# Side-chain choices in a minibinder against ribonuclease H

The starting design is an 88-residue minibinder that lays its fourth strand alongside a strand of its target, ribonuclease H from Rhodobacterales, and rests its first helix on the neighboring surface. All structures and outcomes here are computed, with no affinity measurements behind them.

Target sequence: MKNSHITIHTDGSCKGNPGPGGYGAVIRHHENGAEIEKRSLSGGAASTTNNRMEMTAALQGLRQIKRDETTPITVISDSQILIRGMNEWITNWQAKGWRKAKGKGVINDDIWKELLEVSKGLNVQWKWVRGHDGDACNEEAHDLAYAAARKAT

Starting binder: MKLLGEREEVIDVNGKTIKTKLTYFEKDGKKWAVFEYLFDNLASGRLEFSSNSPNFKEDFFEQLFRFLSDVDEDLAKEAIRKYYDLLD

Structure prediction before any mutation:
């Protein structure tokens, strides 16, 4: 019996709000406690925001997963907005037509909708971690995002 | 690191001129492929893939297609056409 798990460590970086930014995602497939596959990706944009890059890291990481993947996936981020959005707020936003109290639209609803779509049919858990805690896996995603942001400058 | 292949291409799709590069190498007993693109100073991306699978080539280009289709599907098609034989 295989004990399989996928982790996606994500981070975003942005110089200004808006400004040049980047995202990074590191995907690891574990079987029986061993890493059997690793992928990383990153990308940059000349004008974006930190929250958009944090969310884009998760989106782009999940897009690399097969649509029929049944292995449990944990997306790991230090973004409270991303993690709470997916764990706590998304169902209510969807039910209320992507509007908040007093009729204001949900910020970045374009990316939230894509995150819902890419997650459909996948077994995804969303885990918050404290940033800058010395975790080597989080640091790799950060370095990718930071490098991509500098390249977009 | 042992370089197995490297190629740069400029891809023109949908009014965009995109600089691309694919590097294929061996490191720590594993095969690696790194694809990069740059569209002016507006956008960039990088995909890095490693595997010991006997289907490395097919697996990489499947991932590359997914990665690039979010940017531009015609870019994804053209990148595969330009680079597919590099991993032979």
């Amino acid at each position: 019996m295989k004990n399989s798990h996928i982790t996606i460590h994500t981070d975003g970086s942005c110089k200004g709000n808006p400004g040049p930014g980047g995202y990074g995602a590191v995907i690891r497939h574990h079987e029986n406690g061993a890493e059997i596959e690793k992928r990383s990706l990153s990308g940059g944009a000349a004008s974006t925001t930190n929250n958009r890059m944090e969310m884009t890291a998760a989106l782009q990481g999940l897009r690399q997963i097969k649509r029929d993947e049944t292995t449990p996936i944990t997306v790991i981020s230090d973004s409270q907005i991303l993690i709470r959005g997916m764990n706590e707020w998304i169902t209510n936003w969807q039910a209320k037509g992507w509007r908040k109290a007093k009729g204001k639209g949900v910020i970045n609803d374009d990316i939230w909708k894509e995150l819902l779509e890419v997650s459909k049919g996948l077994n995804v858990q969303w885990k918050w971690v404290r940033g800058h805690d010395g975790d080597a896996c989080n640091e790799e995603a950060h370095d990718l995002a930071y490098a991509a942001a500098r390249k977009a400058t | 690191m042992k370089l197995l292949g490297e190629r740069e291409e400029v891809i023109d799709v949908n009014g965009k001129t995109i600089k691309t590069k694919l590097t294929y190498f061996e490191k720590d007993g594993k095969k690696w492929a790194v694809f990069e693109y740059l569209f002016d100073n507006l956008a960039s991306g990088r995909l890095e893939f490693s595997s010991n699978s006997p289907n490395f080539k097919e697996d990489f280009f499947e991932q590359l297609f997914r990665f690039l289709s979010d940017v531009d599907e015609d870019l994804a098609k053209e990148a595969i056409r330009k680079y597919y034989d590099l991993l032979d």

Binder residues Leu42, Ser44, Arg46 and Glu48 form backbone hydrogen bonds with target Ala46, Gly44, Ser42 and Ser40, respectively. From the binder's helix, Gln63, Arg66, Phe67 and Asp70 reach toward the target's strand and an adjacent helix.

Each mutant is built on and compared with the template, the best design so far. Target residues are always marked as such; all others belong to the binder.

## Mutant 1: E36Q

Glu36, on the third strand, forms a salt bridge with target Lys151. What happens when its charge is removed?

Prediction: The modelled interaction is about the same, and the template stays. Gln36 only grazes the lysine, which suggests that the salt bridge contributes little.

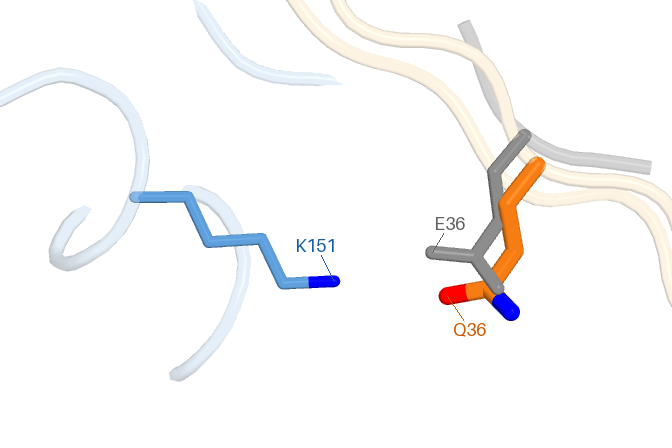
E36Q beside target Lys151, with the old side chain in gray, the new one in orange and the target in blue. These views use one predicted model apiece and draw its polar contacts as dashes; the text counts only contacts that most of the models share.

## Mutant 2: S44T and F67R

Ser44 hydrogen-bonds to the backbone of target Gly44, and Phe67 rests against target Leu41. How do threonine and arginine fare in their places?

Prediction: The pair is computed to be unfavorable and is dropped. No reliable bound arrangement emerges. A charge against the target's leucine is a plausible cause, but the two substitutions cannot be separated.

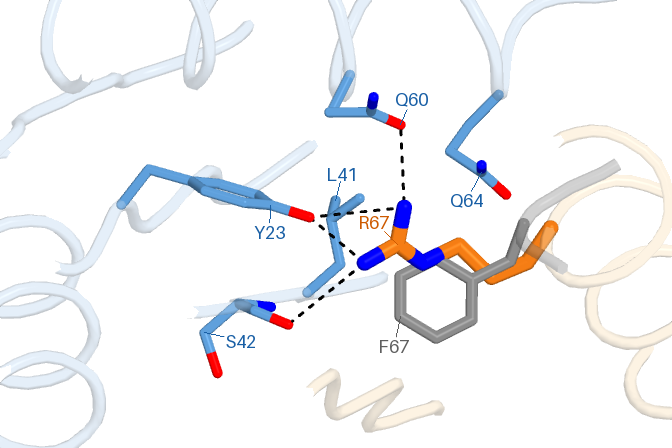
F67R with target Tyr23, Leu41, Ser42, Gln60 and Gln64.

## Mutant 3: L42M

Leu42 pairs through its backbone with target Ala46. Does a more flexible hydrophobic side chain matter?

Prediction: Computed binding is essentially unchanged, so leucine stays. Met42 keeps the hydrogen bond, and Arg66 gains contact with target Gln64. A backbone contact can presumably be made with either side chain.

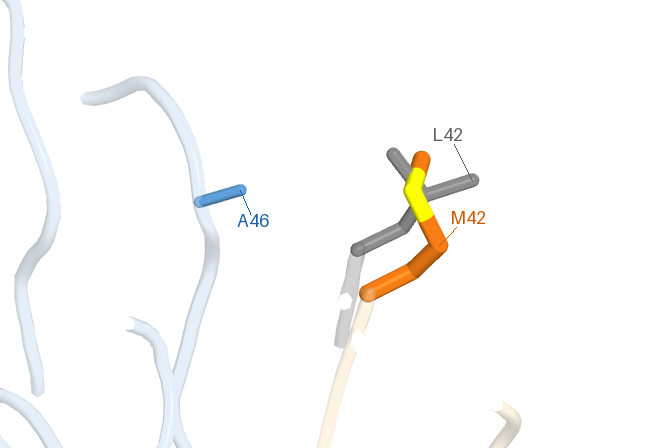
L42M next to target Ala46.

## Mutant 4: R66W

Arg66 hydrogen-bonds to the backbone of target Gln64. What does tryptophan do at this helix position?

Prediction: This is a poorer predicted binder, and it is set aside. The mutant cannot be placed on the target with confidence. A rigid indole probably cannot reproduce the reach and hydrogen bonding of arginine.

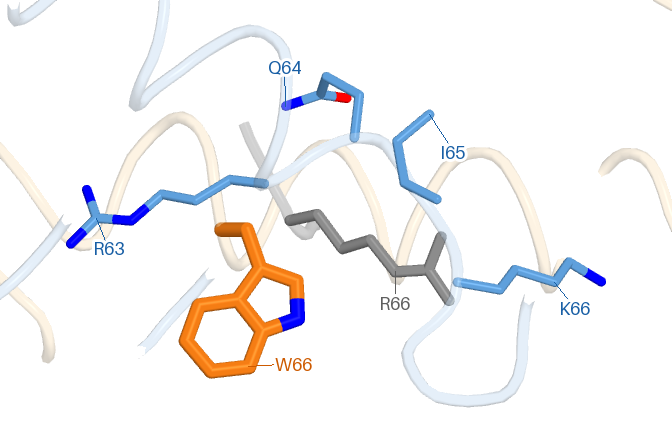
R66W with target Arg63, Gln64, Ile65 and Lys66.

## Mutant 5: L47R

Leu47, on the pairing strand, lightly brushes target Ser40, Leu41 and Gln64. How does a longer, charged residue compare?

Prediction: The modelled interaction gets weaker, and Leu47 is retained. There is no dependable pose to inspect, but arginine may be too large or too polar for the space beside the target's leucine.

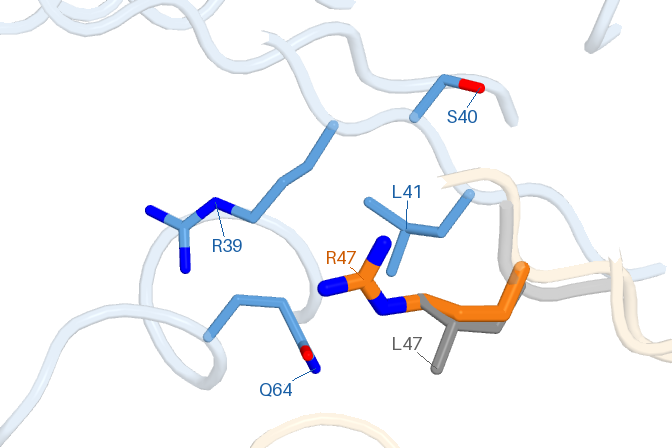
L47R with target Arg39, Ser40, Leu41 and Gln64.

## Mutant 6: Q63E and F67R

Gln63 lies against target Arg39 and hydrogen-bonds to it, while Phe67 covers target Leu41. What follows from charging both positions?

Prediction: The result is a poorer predicted binder, so neither substitution is kept. Its placement is uncertain. Glutamate could in principle pair with target Arg39, but any such benefit may be outweighed by losing the phenyl ring. Neither change is tested alone.

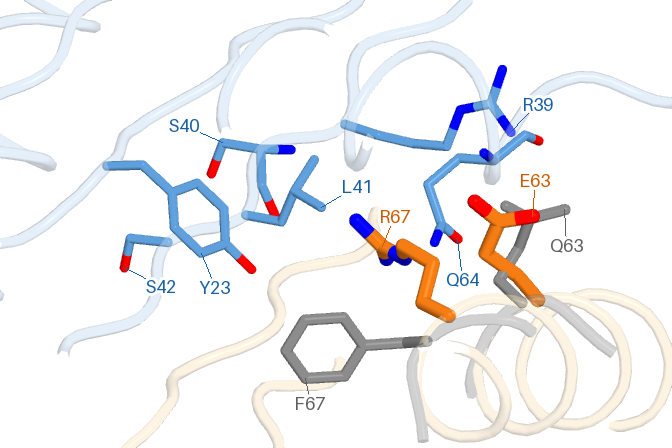
F67R and Q63E, laid onto the template's pose, with target Tyr23, Arg39, Ser40, Leu41, Ser42 and Gln64.

## Mutant 7: S44N

Ser44 bonds to the backbone of target Gly44 through both its main chain and its hydroxyl. What changes with an amide side chain?

Prediction: The modelled interaction gets much stronger, and this mutant becomes the template. Asn44 keeps the bonding to target Gly44, adds a hydrogen bond to the backbone of target Ala148, and packs against target Gly44 and Lys151. The longer side chain appears to bridge the target's strand and its C-terminal helix.

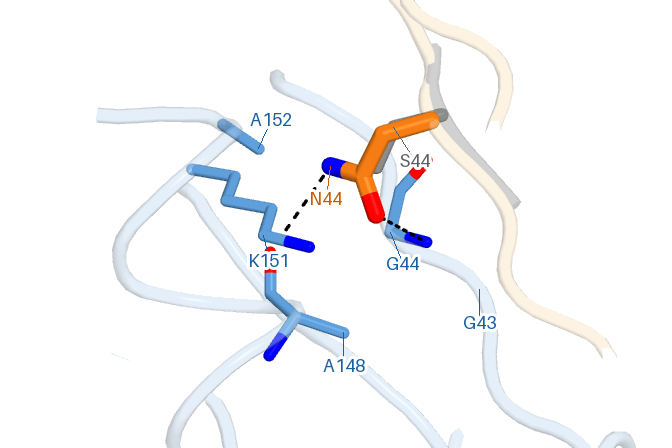
S44N with target Gly43, Gly44, Ala148, Lys151 and Ala152.

## Mutant 8: L42I and R66Q

Leu42 pairs with target Ala46. In this template, Arg66 bonds to the backbone of target Ile65 and leans on target Lys66. How do isoleucine and glutamine compare?

Prediction: Together they are computed to be unfavorable, and the template stands. Ile42 preserves the pairing, while Gln66 bonds to the backbone of target Arg63 instead. Lost reach or charge at position 66 may be responsible, though isoleucine could contribute.

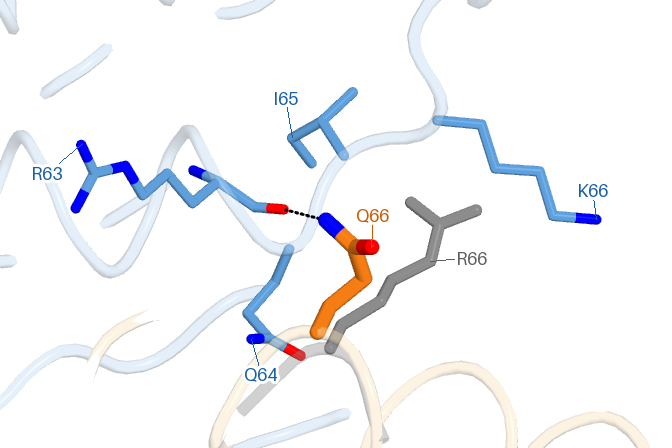
R66Q with target Arg63, Gln64, Ile65 and Lys66.

## Mutant 9: F67N

Phe67 sets its ring against target Leu41. What is the effect of a small polar residue here?

Prediction: The mutant is a far poorer predicted binder, so phenylalanine stays. Asn67 scarcely reaches target Leu41 and Gln64. This single substitution points to hydrophobic packing at position 67 as a major support of the interface.

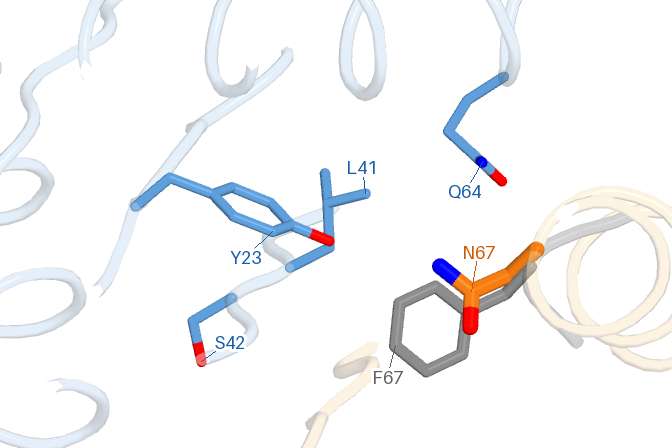
F67N with target Tyr23, Leu41, Ser42 and Gln64.

## Mutant 10: N41S

Asn41 sits in a loop, skimming target Ala46, Lys151, Ala152 and Thr153. Does shortening it make a difference?

Prediction: The substitution is computed to be neutral and is not adopted. Ser41 skims the same residues, so this position probably contributes little. Elsewhere, Gln63 gains a hydrogen bond to the backbone of target Gln64, and Arg66 loses its packing with target Lys66.

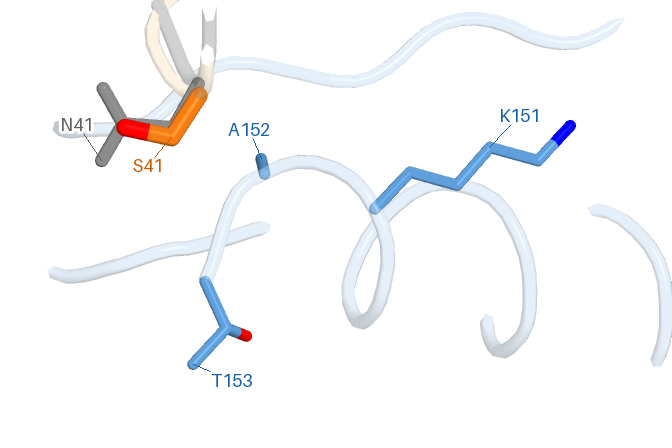
N41S near target Lys151, Ala152 and Thr153.

## Mutant 11: N41D and A43G

Asn41 lies loosely by target Ala46 and the target's C-terminus, and Ala43 makes faint contact with target Gly44. What do aspartate and glycine bring?

Prediction: The modelled interaction weakens, and both are discarded. Asp41 brushes only target Ala46, Gly43 remains in faint contact, and Arg66 comes near the like-charged target Arg39. Glycine may loosen the pairing strand, but its effect is not isolated.

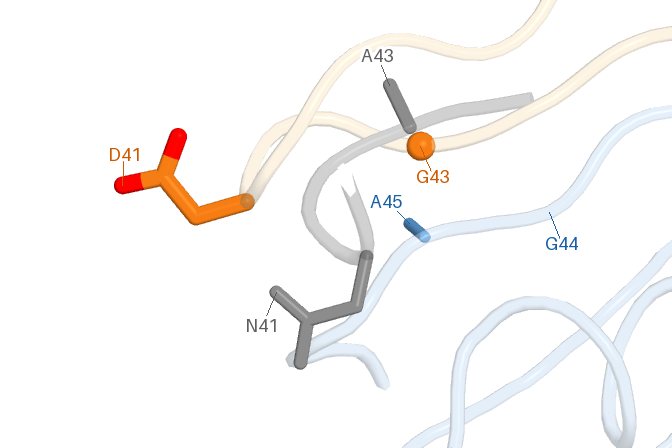
N41D and A43G with target Gly44 and Ala45, the old binder laid onto the new pose.

## Mutant 12: L42K

Leu42 makes its backbone bond to target Ala46 at one end of the paired strands. How does lysine fare there?

Prediction: It gives a comparable predicted binder, leaving the template unchanged. Lys42 loses the backbone bond but packs against target Ala46 and Ala152. Contacts from its long aliphatic stem may offset the loss.

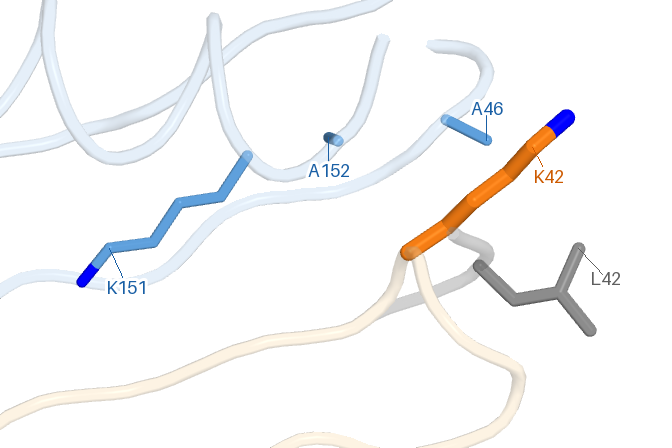
L42K with target Ala46, Lys151 and Ala152.

## Mutant 13: G45S

Gly45, midway along the pairing strand, has only slight contact with target Ser42 and Gly43. What happens when it gains a side chain?

Prediction: The substitution is computed to be strongly unfavorable, and glycine is kept. No convincing complex is obtained. There may be no room for even a serine, or the strand may need glycine's backbone freedom. Sparse contacts do not mean that a position is free to vary.

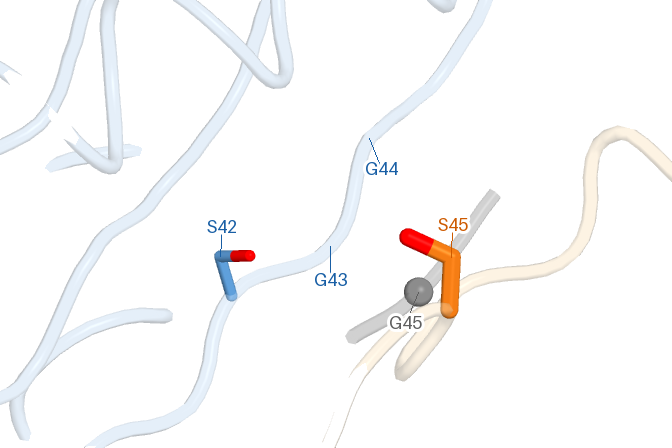
G45S with target Ser42, Gly43 and Gly44.

## Mutant 14: L42F

Leu42 is hydrogen-bonded to target Ala46 through the main chain. What does an aromatic ring do here?

Prediction: Phenylalanine makes a poorer predicted binder and is not carried forward. It loses the bond and only grazes target Gly44, Ala45 and Ala46, although Arg66 gains packing with target Gln64. Unlike lysine, the rigid ring seems to disturb the pairing without local compensation.

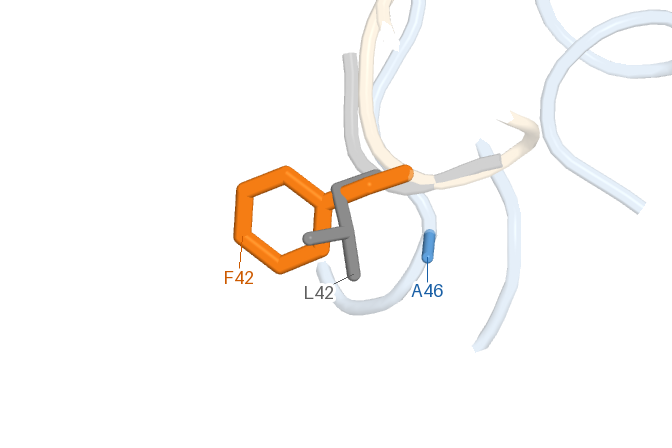
L42F next to target Ala46.

## Mutant 15: R66Y

Arg66 engages the backbone of target Ile65 and lies along target Lys66. How does tyrosine compare?

Prediction: The modelled interaction gets weaker, so arginine remains. Tyr66 makes only marginal contact with target Arg63 and Gln64. Asn41 and Glu48 gain packing with target Ala152 and Ser40, respectively, and Ser50 bonds to the backbone of target Lys38, apparently without making up the loss. As with tryptophan, a ring seems ill suited to reaching the target's backbone.

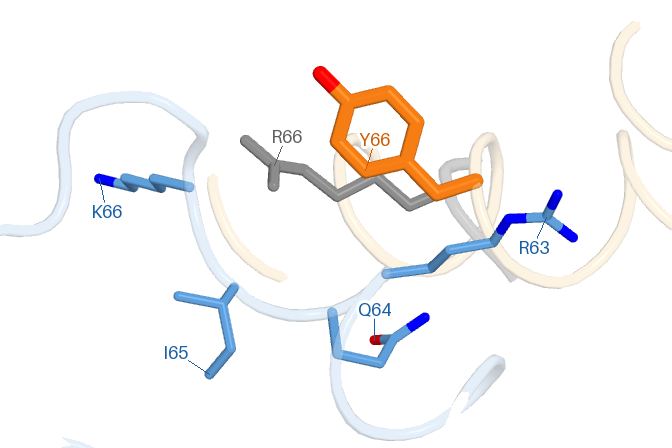
R66Y with target Arg63, Gln64, Ile65 and Lys66.

## Mutant 16: Q63A

Gln63 both packs against and hydrogen-bonds to target Arg39. What results from trimming it to a methyl group?

Prediction: This is a far better predicted binder and becomes the template. Ala63 still touches target Arg39, and its backbone hydrogen-bonds to target Gln64. Arg66 gains a bond to the backbone of target Arg63 and packing with target Gln64. The small, helix-favoring residue probably lets the helix settle more snugly, outweighing the lost side-chain bond.

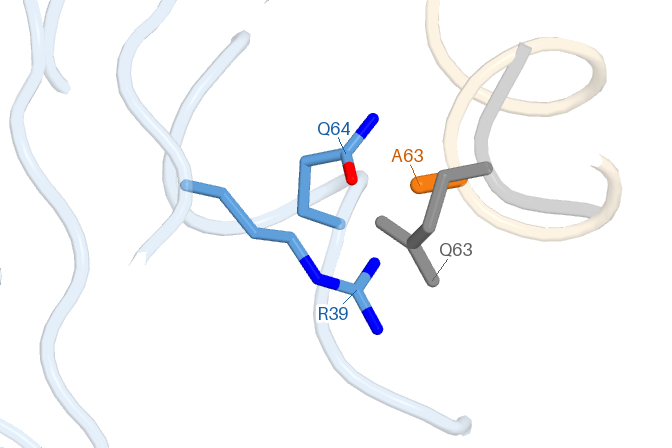
Q63A with target Arg39 and Gln64.

## Mutant 17: F49L and D70P

Phe49 rests on target Glu37 and Arg39. Asp70 packs against target Gln60 and Arg63, with a hydrogen bond to the first and a salt bridge to the second, and sits near the like-charged target Glu114. How do leucine and proline fare?

Prediction: The pair is computed to be favorable, and both enter the template. Leu49 keeps the same partners, while Pro70 retains only the packing with target Arg63. Ser51 gains contact with target Glu37, and Glu48 is no longer close to target Glu140. Reduced repulsion between acids may help, but neither substitution can be credited alone.

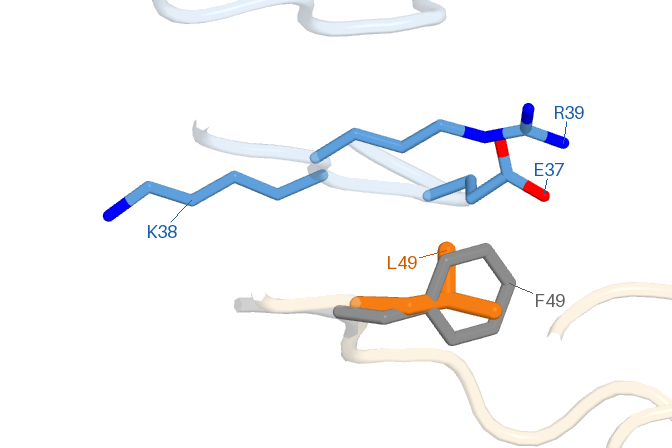
F49L with target Glu37, Lys38 and Arg39.

## Mutant 18: D12K and N41D

Asp12, on the first strand, has no persistent target contact, and Asn41 brushes target Ala46, Lys151, Ala152 and Thr153. What do these charge changes do?

Prediction: The modelled interaction holds about level, and the template is retained. Lys12 makes no lasting contact, and Asp41 just reaches target Lys151. Leu42 trades its bond with target Ala46 for packing with target Ala152, and Leu49 loses its packing with target Glu37. The result hints that A43G was the liability in mutant 11, though the backgrounds differ.

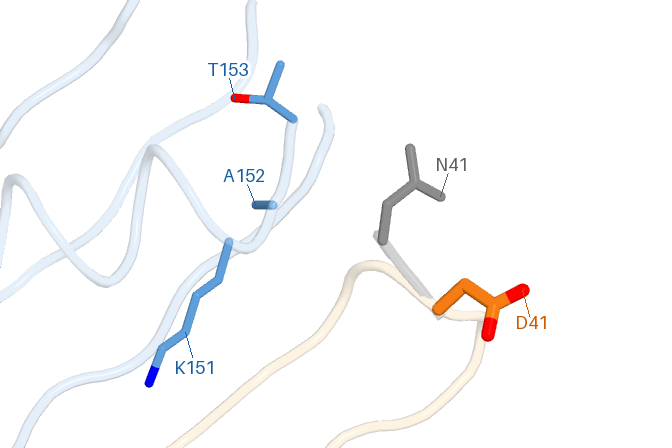
N41D near target Lys151, Ala152 and Thr153.

## The best design and what the target favors

Mutant 17 ranks highest. It carries S44N, F49L, Q63A and D70P, and is a far better predicted binder than the start, with a confidently modelled interface.

Final binder: MKLLGEREEVIDVNGKTIKTKLTYFEKDGKKWAVFEYLFDNLANGRLELSSNSPNFKEDFFEALFRFLSPVDEDLAKEAIRKYYDLLD

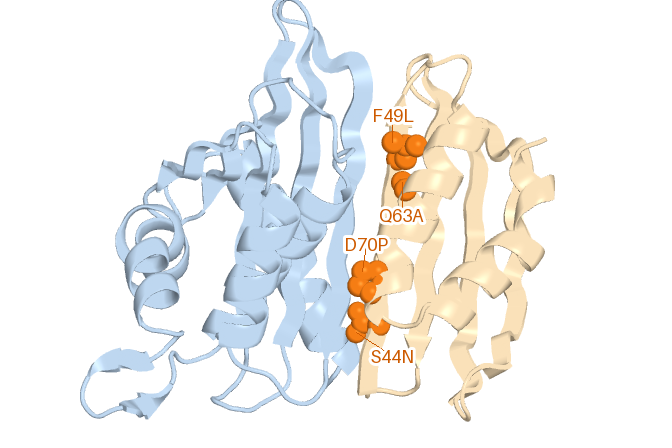
The whole final complex, with the target in pale blue, the binder in pale orange and side chains that differ from the start as orange spheres.

The predictions favor a binder strand whose even positions from 42 to 50 pair with the target's backbone from Ala46 to Lys38. Along it, they favor asparagine at 44 to reach the target's C-terminal helix, glycine at 45, and leucine at 47 beside target Leu41. On the helix, they favor a small residue at 63, a long hydrogen-bond donor such as arginine at 66, and a hydrophobic ring at 67. Leu49 and Pro70 are supported only as a pair.

Positions 36 and 41 appear tolerant, and position 42 accepts leucine or the flexible methionine and lysine. The predictions argue against aromatic rings at 42 or 66, even a small side chain at 45, arginine at 47, polar residues at 67 and, less certainly, glycine at 43.